Designing an antibody against RelE

A lysine on a RelE helix stands out at this site: in the starting model, both CDR-H1 and CDR-H3 reach it. Around it lie more lysines and arginines, along with a hydrophobic patch. The target, the mRNA interferase RelE, is a bacterial toxin, and the binder is an antibody Fv. All structures here are computed, and each effect on binding is a judgment drawn from how a structure predictor rates the interface, with nothing measured.

Target: MTYSLKFHEKALKEWKTLGEPIKTQLKKKLAERLENPHVQADRLSRFSTALYKIKLRSVGYRLVYEVNDDEITVLVLSVGKRDKLQVYENAINRIN

Starting Fv: VH: QVQLVESGGGVVQPGRSLRLSCAASGFTFDDAYMHWIRQSPGKGLEWVAIINDYGDKKYYADSVKGRFTISRDNSKNTLYLQMNSLRAEDTAVYYCAKRLEDIDARLLTMDVWGQGTTVTVSS VL: DIQMTQSPSTLSTSVGDRVTITCRASQSINNYLAWYQQKPGKAPKLLIYKAKYLESGVPSRFSGSGSGTEFTLTISSLQPDDFATYYCQQGLRPVTFGQGTKLEIK

Here is the predicted structure of the unmutated complex.
Amino acid sequence: MTYSLKFHEKALKEWKTLGEPIKTQLKKKLAERLENPHVQADRLSRFSTALYKIKLRSVGYRLVYEVNDDEITVLVLSVGKRDKLQVYENAINRIN
Amino acid sequence: QVQLVESGGGVVQPGRSLRLSCAASGFTFDDAYMHWIRQSPGKGLEWVAIINDYGDKKYYADSVKGRFTISRDNSKNTLYLQMNSLRAEDTAVYYCAKRLEDIDARLLTMDVWGQGTTVTVSS
Amino acid sequence: DIQMTQSPSTLSTSVGDRVTITCRASQSINNYLAWYQQKPGKAPKLLIYKAKYLESGVPSRFSGSGSGTEFTLTISSLQPDDFATYYCQQGLRPVTFGQGTKLEIK
């Protein structure tokens, strides 16, 4: 079952600032996640909304998404480079 | 099946150097923040250092700043602690530990610990 | 640095007893508190994180409570396997631990 991909408006702005090599790598990973979005190894929330990460290991970019099984959607909440703190805080502030 | 195995401990004289290693398996190492913690009869459990998953951000306890360096090699799933200018008060069992992954990146809870390696600094 | 003070330092008790161990932070740490169990010759083992959530595989007789500066670990009915030393840890940087509470057979 293929999930629909959506972006939070602020995450879309962040996405647009990414270089093409980074977008290409993230698009490949997102396509895989749309076929199977619940990847337990990358789950970021044990007791609340189903949040997951995609990490581009060699370059340090992260993307956080939320899964809604009722709507069959994957919502991208944040994307960025640098450490986890900023990307995760942005995602938390965008849930809802 | 998450496992951390420390090595490199030993007996050394004050002022000397020692390098500890921590071999990781059973989890995605390059996603995890990693800690060093030490334990001694005189000071109990003492946090030593943390390194982020990419390896570009490092933080130290005041007692070891300027003498110890935390590092990692993600291609080898290995964490390191370089200990220079060792002192008698550095004598302890040294543990590596994995940070518990959580959406709150400020949370520095340690969900998996190694069994430790003993460092003794004496003349 | 945030100082963590545990009480009591040692507790003599019997199998079946209800045990309460307290931990006080020198300033508010919200819910950034963990509890660890350590047996002789072994590394600490995580029991509780975020003050109240049990780590996977930890028996339900363990519970944690508190926020801000005052926290408790409770064992509802002590079992033989629970005799150990218990540590609290505040999870903000720089990380600090309590001095430990040794739980001994009476």

Numbering runs sequentially along each chain, following no antibody scheme. Antibody residues are labelled heavy-chain or light-chain, and all others belong to RelE, including that lysine, Lys84. Each step mutates the incumbent, the best design so far, and is compared with it.

1. Heavy-chain D53S is paired with light-chain Y53W. The aspartate, in CDR-H2, forms salt bridges with Lys55 and Arg62, while the tyrosine, in CDR-L2, rests against Phe47. The pair is predicted to be damaging and is dropped. The variant cannot be placed reliably on the target. Serine gives up a charge suited to these basic neighbours, though the bulkier tryptophan may also matter.

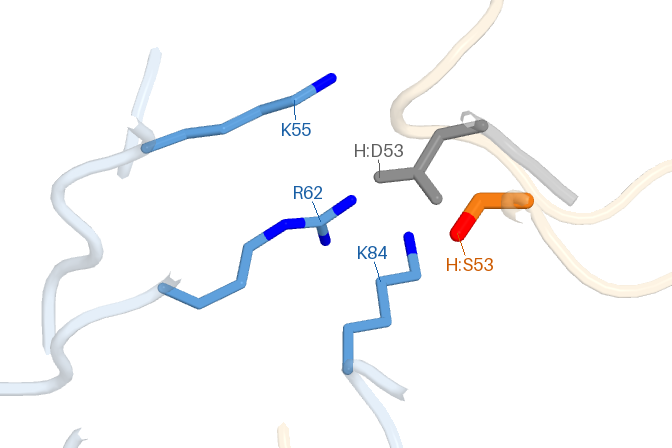
Heavy-chain D53S near Lys55, Arg62 and Lys84, with the old side chain gray, the new one orange and target residues blue. In every panel, a dashed line is a polar contact in that particular model; the text goes by what most predictions agree on, which may be fewer bonds.

2. Next come heavy-chain D30E and N52F. The CDR-H1 aspartate pairs with Arg57 and makes a backbone hydrogen bond to Lys55; the CDR-H2 asparagine has no lasting contact. Predicted affinity decreases, so the incumbent stays. No dependable binding mode emerges. Glutamate keeps the charge, which leaves its extra length or the new aromatic ring as possible causes.

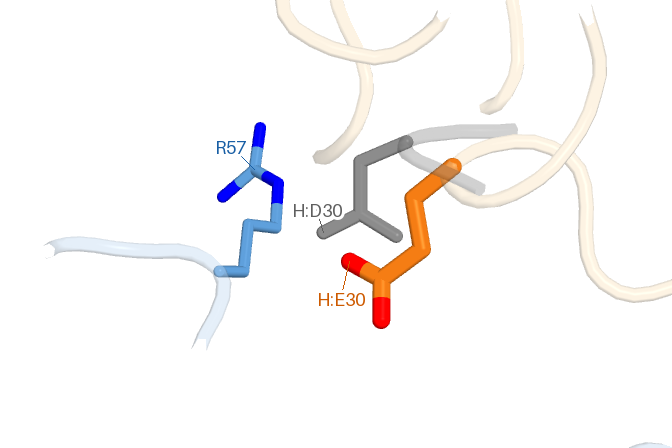
Heavy-chain D30E beside Arg57.

3. Heavy-chain R106S joins light-chain Y53I and E55D. The CDR-H3 arginine grazes Leu85 and Glu89, the tyrosine lies against Phe47, and the CDR-L2 glutamate bridges to Arg46. This variant scores below the incumbent and is set aside. Its position on RelE is uncertain. Removing a ring and shortening an acid could both loosen the hold on the Arg46–Phe47 loop.

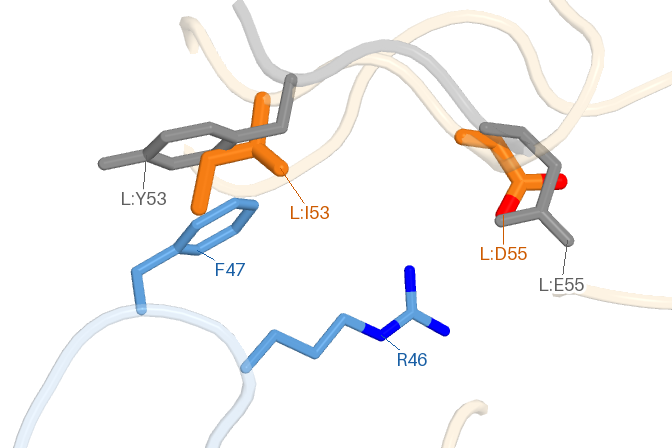
Light-chain E55D and Y53I with Arg46 and Phe47.

4. Heavy-chain D53G and Y54R alter adjacent CDR-H2 residues, which respectively pair with Lys55 and Arg62 and lean on Gly60. The result is expected to be a weaker binder and is not kept. The prediction settles on no clear arrangement. Losing an acid while adding an arginine plausibly suits this positive surface poorly.

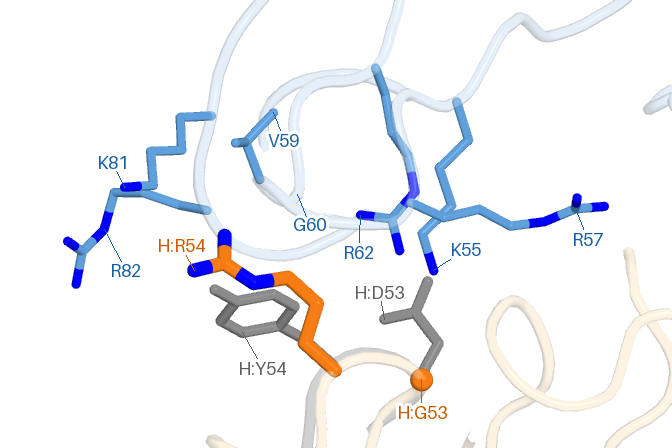
Heavy-chain Y54R and D53G overlaid on the incumbent's pose, near Lys55, Arg57, Gly60 and Arg62.

5. Heavy-chain D31Q comes with heavy-chain N52D. The CDR-H1 aspartate bridges to Lys53 and Lys55 and makes a backbone hydrogen bond to Lys84, while sitting near the like-charged Asp42. The asparagine has no regular partner. Predicted affinity decreases sharply, and the pair is discarded. No trustworthy complex results. Net charge is unchanged, suggesting that an acid's location matters more than the total.

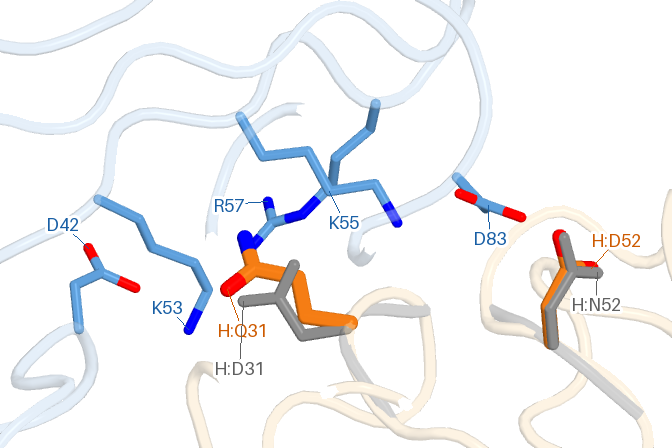
Heavy-chain D31Q and N52D overlaid on the incumbent's pose, near Asp42, Lys53, Lys55, Arg57 and Asp83.

6. Heavy-chain T28D and A105L change a CDR-H1 threonine that brushes Arg57 and a CDR-H3 alanine that touches Lys84 and Leu85. Together they are predicted to be advantageous, and the variant becomes the incumbent. The aspartate bridges to Lys55 and Arg57, and the leucine extends the packing to Tyr88. Nearby, heavy-chain Asp30 gains a salt bridge to Lys55 and heavy-chain Asp31 one to Lys84, while heavy-chain Asp53 loses Lys55. Better charge pairing and fuller packing could each contribute.

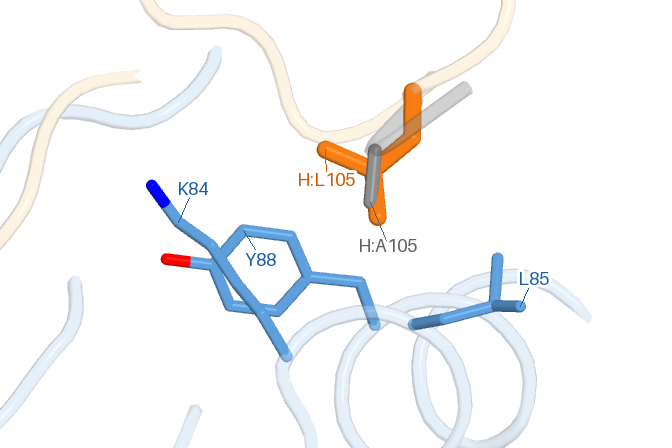
Heavy-chain A105L against Lys84, Leu85 and Tyr88.

7. Heavy-chain D28E, D104G and L105M are made together. The first aspartate pairs with Lys55 and Arg57, the second, in CDR-H3, skims Ile92, and the leucine covers Lys84, Leu85 and Tyr88. The variant scores far below the incumbent and is dropped. Its docking is unresolved. Two substitutions are conservative, but glycine may loosen CDR-H3; their effects cannot be separated.

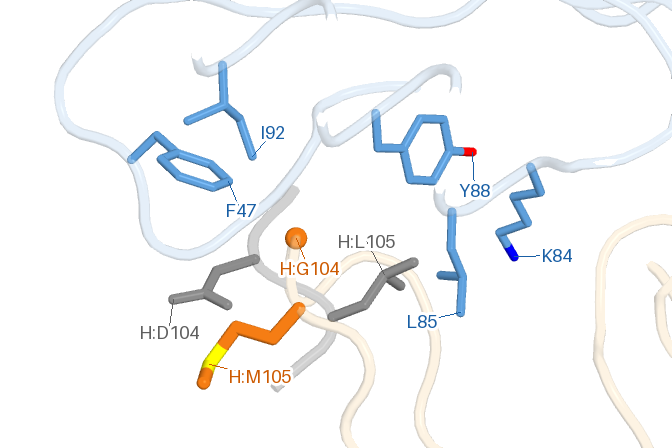
Heavy-chain L105M and D104G with Phe47, Lys84, Leu85, Tyr88 and Ile92.

8. Heavy-chain A32Y, in CDR-H1, accompanies light-chain V95A, in CDR-L3. Neither original residue touches RelE consistently. A weaker binder is expected, and the incumbent is unchanged. The model finds no convincing placement, and the contacts offer no explanation.

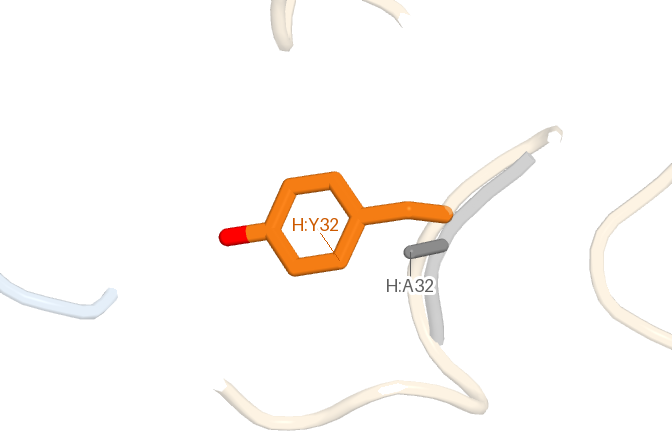
Heavy-chain A32Y, with no target residue close enough to draw.

9. Heavy-chain R99Q is combined with light-chain I29V and L54W. The CDR-H3 arginine and CDR-L1 isoleucine have no stable contacts, and the CDR-L2 leucine just reaches Phe47. Predicted affinity increases, and all three are carried forward. Glutamine and valine also lack partners, while tryptophan lightly touches Arg46 and Phe47. Heavy-chain Asp53 now packs against Lys84, and light-chain Tyr49 leaves Phe47. Removing the arginine, which lay near Lys84 in the starting model, may ease repulsion, but that effect is not isolated.

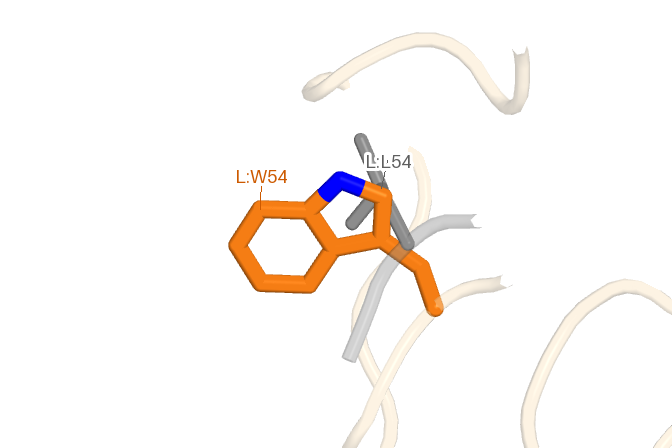
Light-chain L54W, with no target residue close enough to draw.

10. Heavy-chain L105F and light-chain Y53L replace the leucine lying on Lys84, Leu85 and Tyr88 and the tyrosine lying on Phe47. The combination is predicted to be damaging and is not adopted. Both replacements keep the same partners, and heavy-chain Glu101 adds packing against Tyr88. The contacts therefore leave the decline unexplained, although a poorer fit of shapes is possible.

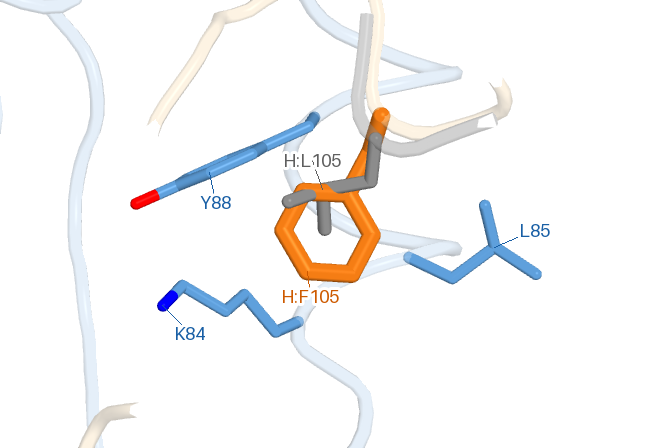
Heavy-chain L105F against Lys84, Leu85 and Tyr88.

11. This step makes heavy-chain D31S and R106L. By now the aspartate bridges to Lys53, Lys55, Arg62 and Lys84, and the arginine rests on Leu85 and pairs with Glu89. The variant is expected to be a much weaker binder, so the incumbent stands. No reliable complex is predicted. Both mutations remove paired charges, and the echo of step 5 suggests that this aspartate is an anchor.

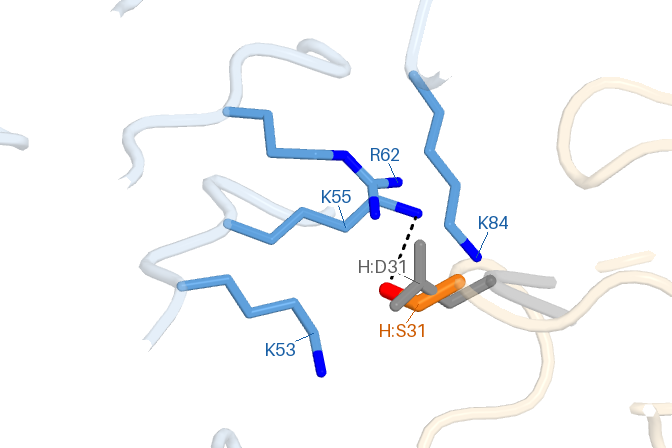
Heavy-chain D31S among Lys53, Lys55, Arg62 and Lys84.

12. Heavy-chain D28T and L105A restore the starting residues, replacing the aspartate paired with Lys55 and Arg57 and the leucine on Lys84, Leu85 and Tyr88. The reversal is predicted to be tolerated, scoring about level, and the incumbent is retained. Threonine only grazes Arg57, while alanine touches Leu85 and Tyr88. Heavy-chain Asp53 regains Lys55 and heavy-chain Tyr33 meets Lys84, although other CDR-H1 salt bridges are lost. Such rearrangement may compensate, making the step 6 pair less important in this background.

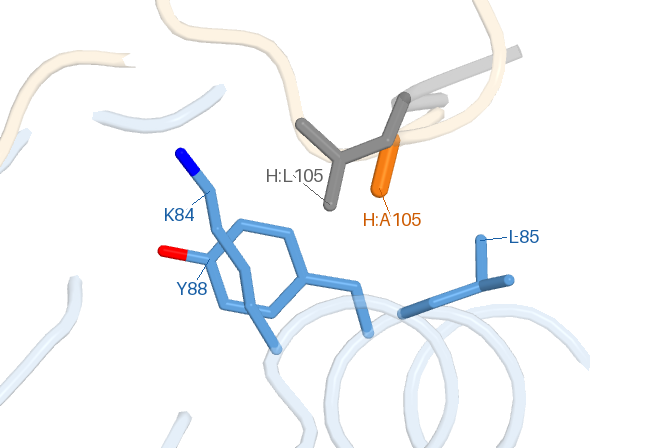
Heavy-chain L105A beside Lys84, Leu85 and Tyr88.

13. Heavy-chain A32Y and light-chain V95A return, now alongside the step 9 mutations. Both original residues still lack persistent contacts. This time the variant scores above the incumbent and replaces it. The tyrosine lightly touches Lys53 and Lys84, the alanine has no partner, and heavy-chain Glu101 gains packing on Tyr88. The contrast with step 8 suggests dependence on background; perhaps heavy-chain R99Q leaves room for the ring.

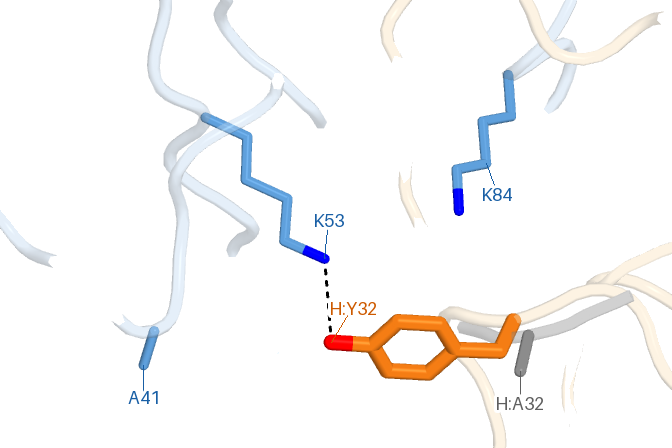
Heavy-chain A32Y near Ala41, Lys53 and Lys84.

14. Heavy-chain D28W and L105D change the aspartate now paired with Arg57 and the leucine covering Lys84, Leu85 and Tyr88. They are predicted to be severely damaging and are discarded. The Fv has no well-defined position. Since threonine and alanine were tolerated here, lost contacts alone seem an unlikely cause. Tryptophan's bulk, or a charge pressed against hydrophobic residues, is more plausible.

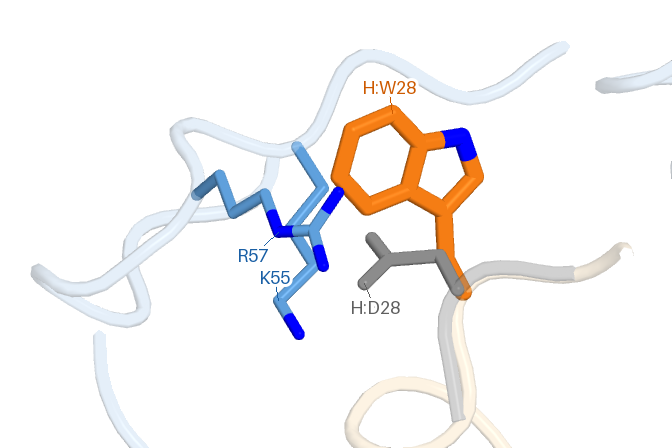
Heavy-chain D28W overlaid on the incumbent's pose, beside Lys55 and Arg57.

15. Heavy-chain L105I is paired with light-chain W54L. The leucine contacts Lys84, Leu85 and Tyr88, and the tryptophan brushes Arg46 and Phe47. Predicted affinity decreases, leaving the incumbent in place. Isoleucine keeps the same partners, the light-chain leucine has none, and heavy-chain Tyr54 gains a hydrogen bond to Arg82. Isoleucine's different branching or the loss of the tryptophan could be responsible.

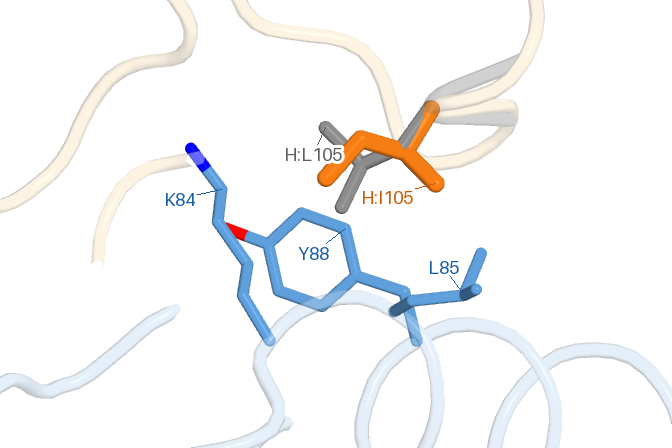
Heavy-chain L105I against Lys84, Leu85 and Tyr88.

The best design overall comes from step 13. It carries heavy-chain T28D, A32Y, R99Q and A105L with light-chain I29V, L54W and V95A. It is expected to be a much stronger binder than the start, though its modelled interface is only moderately confident.

Final Fv: VH: QVQLVESGGGVVQPGRSLRLSCAASGFDFDDYYMHWIRQSPGKGLEWVAIINDYGDKKYYADSVKGRFTISRDNSKNTLYLQMNSLRAEDTAVYYCAKQLEDIDLRLLTMDVWGQGTTVTVSS VL: DIQMTQSPSTLSTSVGDRVTITCRASQSVNNYLAWYQQKPGKAPKLLIYKAKYWESGVPSRFSGSGSGTEFTLTISSLQPDDFATYYCQQGLRPATFGQGTKLEIK

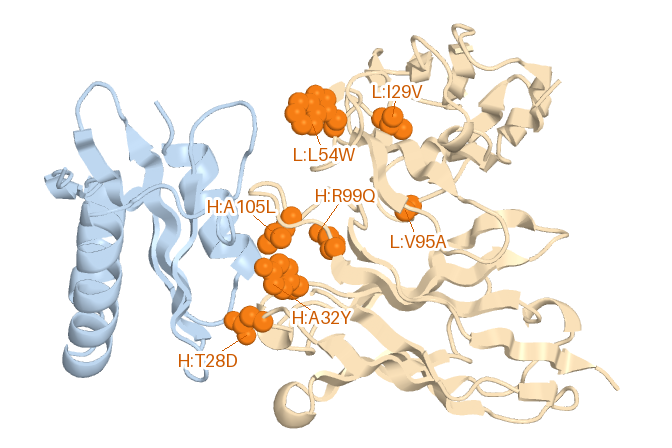
The final complex, with RelE pale blue, the Fv pale orange and side chains that differ from the start as orange spheres.

Against RelE, the predictions favor acids facing the basic cluster of Lys53, Lys55, Arg57, Arg62 and Lys84. Heavy-chain Asp28, Asp30, Asp31, Asp53 and Glu101 supply them, with heavy-chain Asp31 the likeliest anchor. The hydrophobic patch takes aliphatic side chains: heavy-chain Ile103 lies against Leu44, Leu51, Tyr88 and Ile92, and heavy-chain position 105 accepts leucine or alanine beside Leu85 and Tyr88. Heavy-chain Glu101 and Ile103 are never mutated, so their roles rest on modelled contacts alone. At the edges, the favored designs keep heavy-chain Arg106 opposite Glu89, aromatic light-chain Tyr53 on Phe47 and acidic light-chain Glu55 by Arg46.

The predictions disfavor neutralizing heavy-chain Asp31 or Asp53, lengthening the CDR-H1 aspartates, adding positive charge near the basic cluster, and placing an acid or aromatic ring at heavy-chain position 105. Every step changes several residues, so these preferences are inferences, and they may shift with the surrounding sequence.